# Mutating a nanobody against a Pseudomonas carrier domain-containing protein

Target, a carrier domain-containing protein from Pseudomonas: MGGAVCDVERQIIEVLSVFFSGHYKIELDYRLVEDLHVDSLEVVEIVMVLNERLCIELTGEMVAKWETVRDICYWVVFCKEEG

Starting nanobody, numbered sequentially along the chain: QVQLVESGGGLVQPGGSLRLSCAASGFTLSKYLMSWVRQAPGEGFEWVSSIFRRGTVVDGDSAKGRFTTSRDDAKNTLYLQMSNLQPEDTGVYYCATISRDISPDAFDSWGQGTQVTVSS

All structures and binding effects described here were predicted by computation, and none was measured.

1. The first candidate was R53K, in the nanobody's CDR2. The arginine lay against target L41 and held target E45 through a salt bridge and a backbone hydrogen bond. The calculation strongly disfavored the mutation and gave no reliable pose. Lysine keeps the charge, so the site probably also needs arginine's reach or its flat guanidinium group.

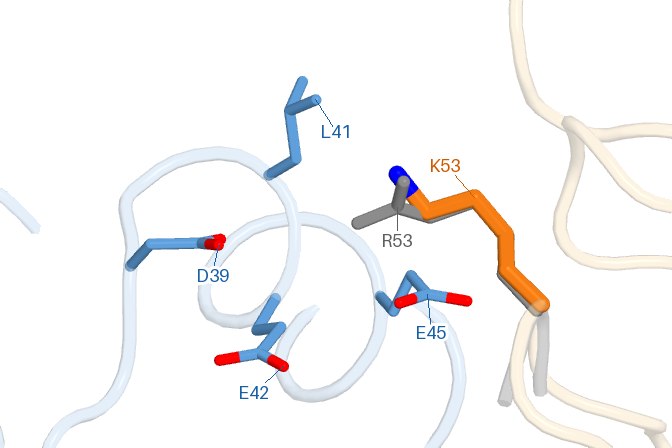
R53K overlaid on the parent's pose near D39, L41, E42 and E45, with the old side chain gray, the new one orange and target residues blue. Here and below, any dashes link polar atoms that lie close in one sampled model; the text counts only contacts that most of the models share.

2. F52M replaced a CDR2 phenylalanine that rested on target F19, E45 and V49. It ranked far below the parent, with no dependable binding mode. Methionine is also hydrophobic, but a flexible chain may fill this space less well than a rigid ring.

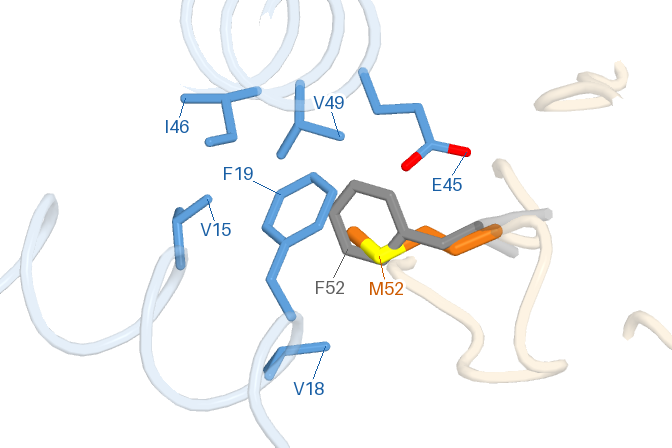
F52M with target F19, E45 and V49.

3. R54E reversed the charge of a CDR2 arginine that leaned on target F19 and formed a salt bridge with E42. The predicted effect was strongly negative, and the complex became uncertain. Glutamate would likely repel E42, which arginine had attracted.

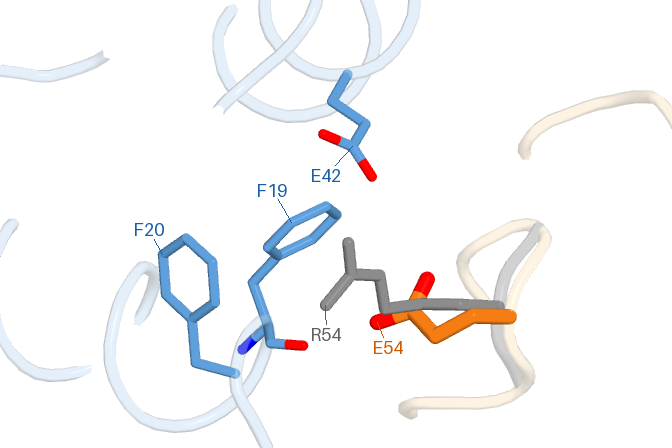
R54E overlaid near target F19, F20 and E42.

4. V58L enlarged a CDR2 valine touching target V18 and V49. This was computed to be highly unfavorable, and no convincing pose emerged. Leucine branches farther from the backbone than valine, a shape that may fit poorly against these helical residues.

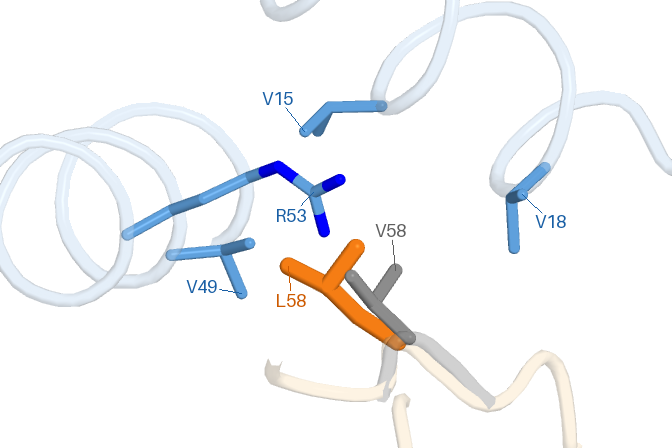
V58L overlaid near target V15, V18 and V49.

5. In CDR3, I98L swapped the isoleucine contacting target M48 for its isomer. The candidate ranked much lower and could not be placed with confidence. Size and hydrophobicity were unchanged, which suggests that branching matters, either for meeting M48 or for shaping the loop.

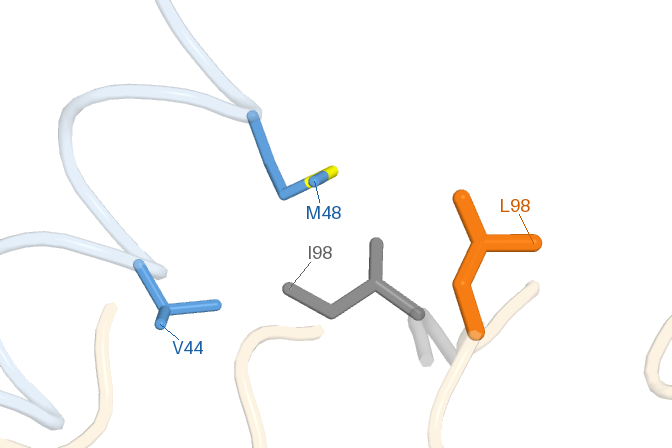
I98L overlaid near target V44 and M48.

6. R53N put a short, neutral amide in place of the nanobody arginine that engaged target L41 and E45. It was expected to hurt badly, and its pose was unresolved. Asparagine cannot form the salt bridge. Together with the lysine result, this implies that neither polarity nor charge alone replaces arginine here.

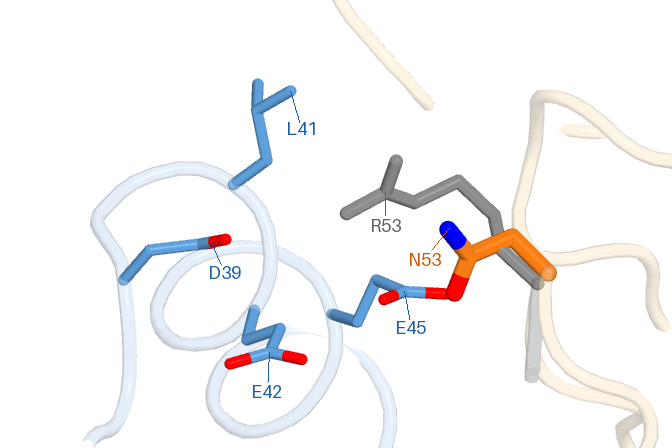
R53N overlaid near target L41, E42 and E45.

7. R100M removed the charge from a CDR3 arginine that only grazed target L41 and V44. The calculation disfavored it heavily, returning no trustworthy complex. Such light contacts do not explain the loss, though the arginine might support the loop or complement the target's overall negative charge.

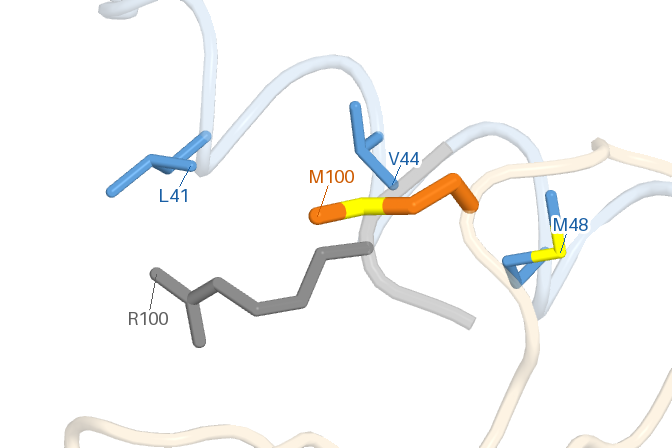
R100M overlaid near target L41, V44 and M48.

8. R54F placed an aromatic ring where the nanobody's arginine met target F19 and E42. It ranked far lower, without a well-defined pose. A ring could in principle stack with F19, but that apparently could not make up for losing the salt bridge.

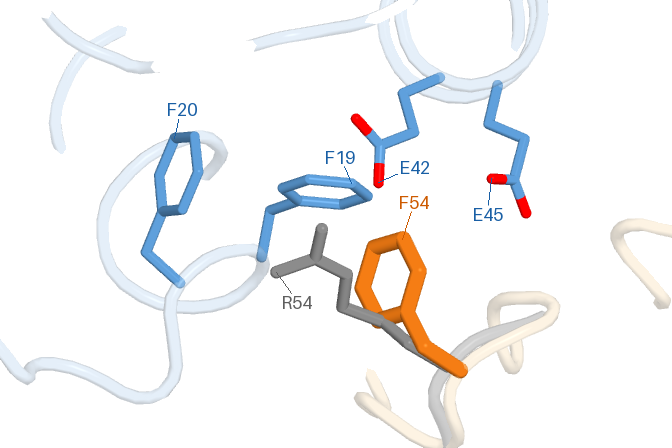
R54F overlaid near target F19, F20 and E42.

9. R54K kept a positive charge at the same position, where arginine touched target F19 and paired with E42. The predicted effect was sharply negative, and the binding mode was in doubt. Guanidinium can lie against a ring while hydrogen bonding to a carboxylate, a double role that lysine probably fills poorly.

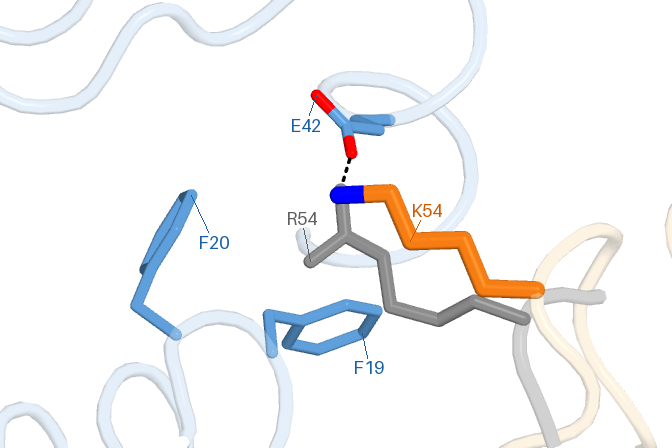
R54K with target F19, F20 and E42.

10. R54W exchanged that arginine, with its contacts to target F19 and E42, for a large ring bearing a hydrogen-bond donor. It was computed to be very unfavorable and yielded no credible pose. Every replacement had now fared poorly, suggesting that the position needs both a positive charge and a flat end group. The starting design remained the parent.

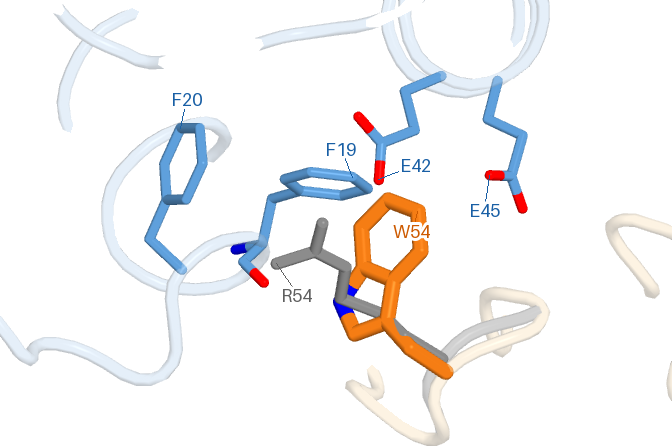
R54W overlaid near target F19, F20, E42 and E45.

11. F107Y added a hydroxyl to the CDR3 phenylalanine resting against target E52. The calculation favored this candidate, and it became the parent. Tyrosine kept the contact, formed a hydrogen bond to E52 and also reached target M48. The gain plausibly came from giving the carboxylate a polar partner while preserving the ring.

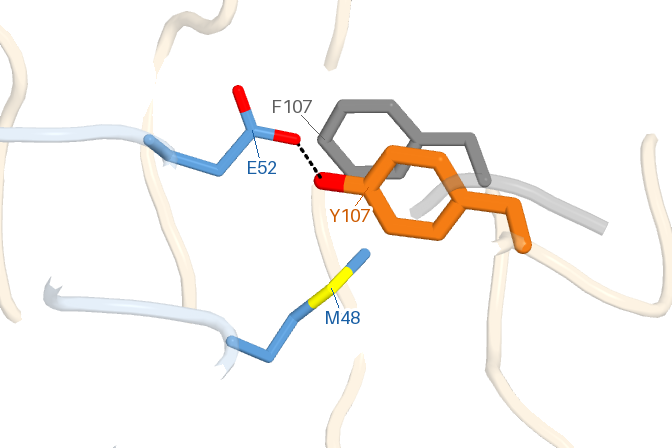
F107Y with target M48 and E52.

12. A106S added a hydroxyl to a CDR3 alanine that, in the new parent, only brushed target M48. It ranked about level and was not kept. Serine's contact with M48 was just as faint, so the hydroxyl seemingly found nothing on the target to gain or disturb.

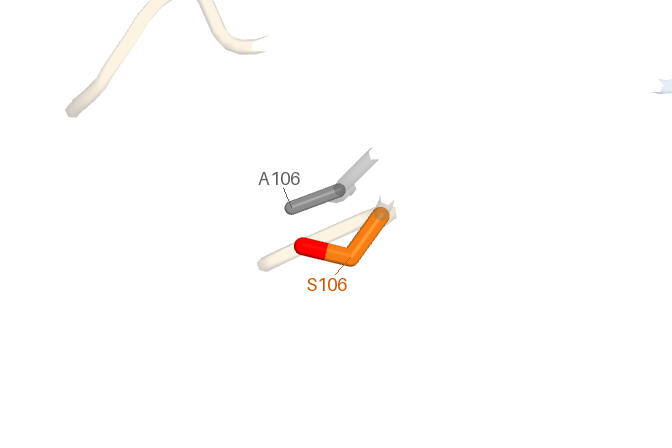
A106S, with no target residue near enough to be drawn.

13. F52Y made the phenylalanine-to-tyrosine change in CDR2, on the ring lying against target F19, E45 and V49. This was expected to hurt severely, and no reliable complex was found. The largely hydrophobic site may have no room or partner for a hydroxyl. Taken with F52M, the result points to a need for a plain aromatic ring.

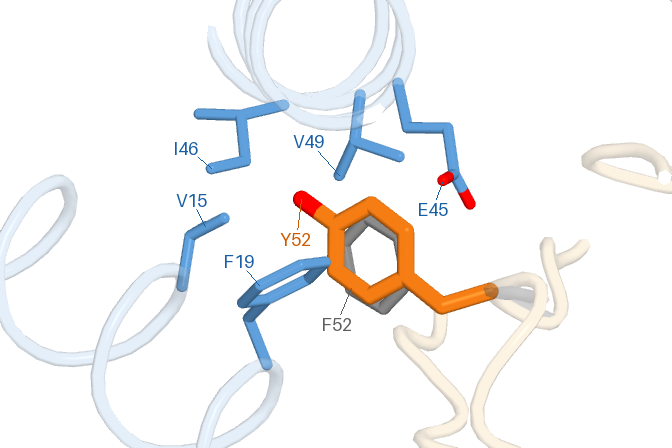
F52Y overlaid near target F19, E45, I46 and V49.

14. V58I lengthened the nanobody valine beside target V18 and V49. The predicted effect was roughly neutral, so the parent stayed. Isoleucine kept those contacts and added target V15, while nanobody K64 gained a salt bridge with target E14, all without a net benefit. Unlike leucine, isoleucine shares valine's branch at the beta carbon, which may be why it was tolerated.

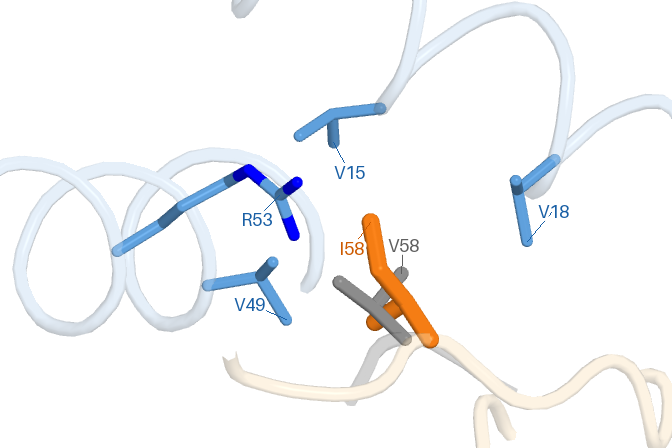
V58I with target V15, V18 and V49.

15. L33I moved the branch of a CDR1 leucine that touched target E45, M48 and V49. The candidate ranked far lower, and its placement on the target was uncertain. Extra bulk next to the backbone may have crowded the target helix or neighboring nanobody residues.

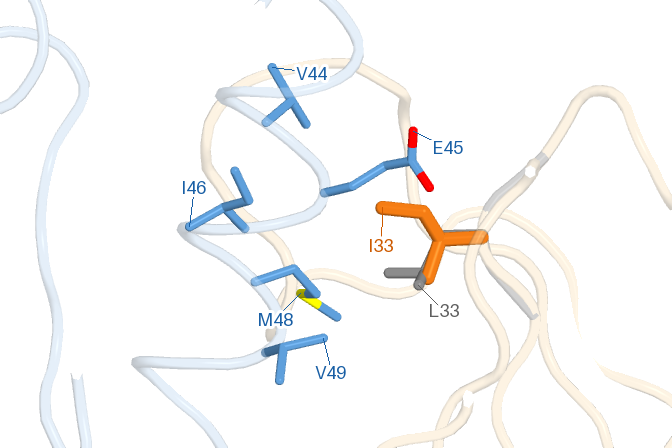
L33I overlaid near target E45, M48 and V49.

16. T56S removed a methyl group from a CDR2 threonine that hydrogen bonded to the backbone of target V18 and F19 and lay against V18 and S21. It was computed to be favorable and joined F107Y in the parent. Serine kept the hydrogen bonding and the V18 contact but no longer touched S21, and nanobody I102 gained contact with target G60. The hydroxyl seems to be the useful part, and losing the methyl may have let the nanobody settle more comfortably.

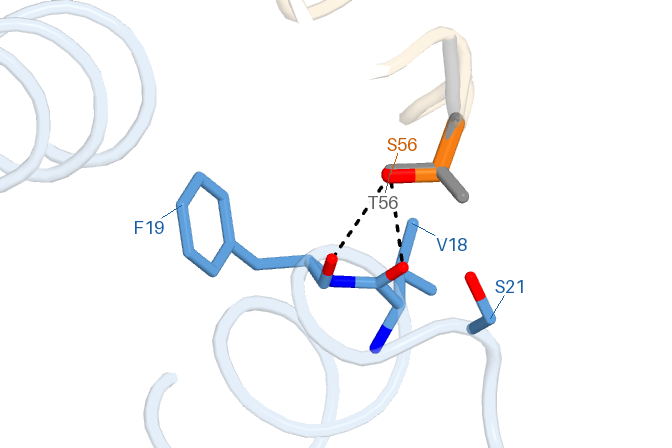
T56S with target V18, F19 and S21.

17. L33A trimmed the CDR1 leucine, which in this parent contacted target E45 and V49, to a methyl group. The predicted effect was positive, and the mutation was kept. Alanine still touched E45 but gave up V49. A lost contact does not itself explain a gain, but relief of crowding would fit both this result and that of L33I.

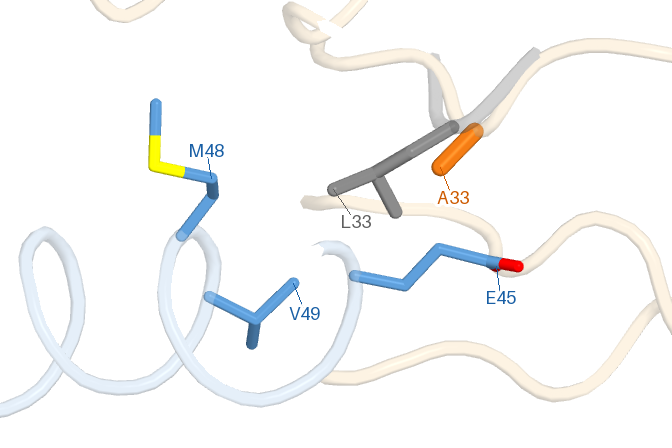
L33A with target E45, M48 and V49.

The best design combined L33A, T56S and F107Y. It ranked far above the starting nanobody, and its interface was predicted with confidence.

Final nanobody: QVQLVESGGGLVQPGGSLRLSCAASGFTLSKYAMSWVRQAPGEGFEWVSSIFRRGSVVDGDSAKGRFTTSRDDAKNTLYLQMSNLQPEDTGVYYCATISRDISPDAYDSWGQGTQVTVSS

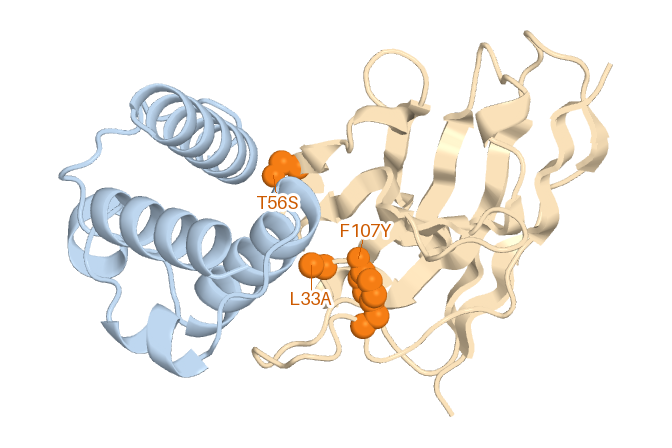
The final complex, with the target pale blue, the nanobody pale orange and the mutated side chains as orange spheres.

Against this target, the predictions favor a binder that covers the hydrophobic patch around V18, F19, M48 and V49 and supplies partners for the acidic E42, E45 and E52. In CDR2, that means arginines at 53 and 54 for target E45 and E42, phenylalanine at 52 against target F19 and V49, and valine or isoleucine at 58. Serine at 56 is preferred for hydrogen bonding to the target backbone, and alanine at 33 in CDR1 ranks above the bulkier residues tried.

In CDR3, the calculations favor tyrosine at 107 for target E52, isoleucine at 98 for target M48, and keeping arginine at 100, while 106 accepts alanine or serine. Nanobody I102 covers target V44, V47, T59, G60 and V63, and framework W47 and D61 meet target R53, but these positions were not varied.

The changes predicted to hurt most are replacing these arginines, even with lysine at 53 or 54, putting methionine or tyrosine at 52, and shifting the branch point with isoleucine at 33 or leucine at 58 or 98. On this surface, chemical similarity was a poor guide to which mutations the calculation would tolerate.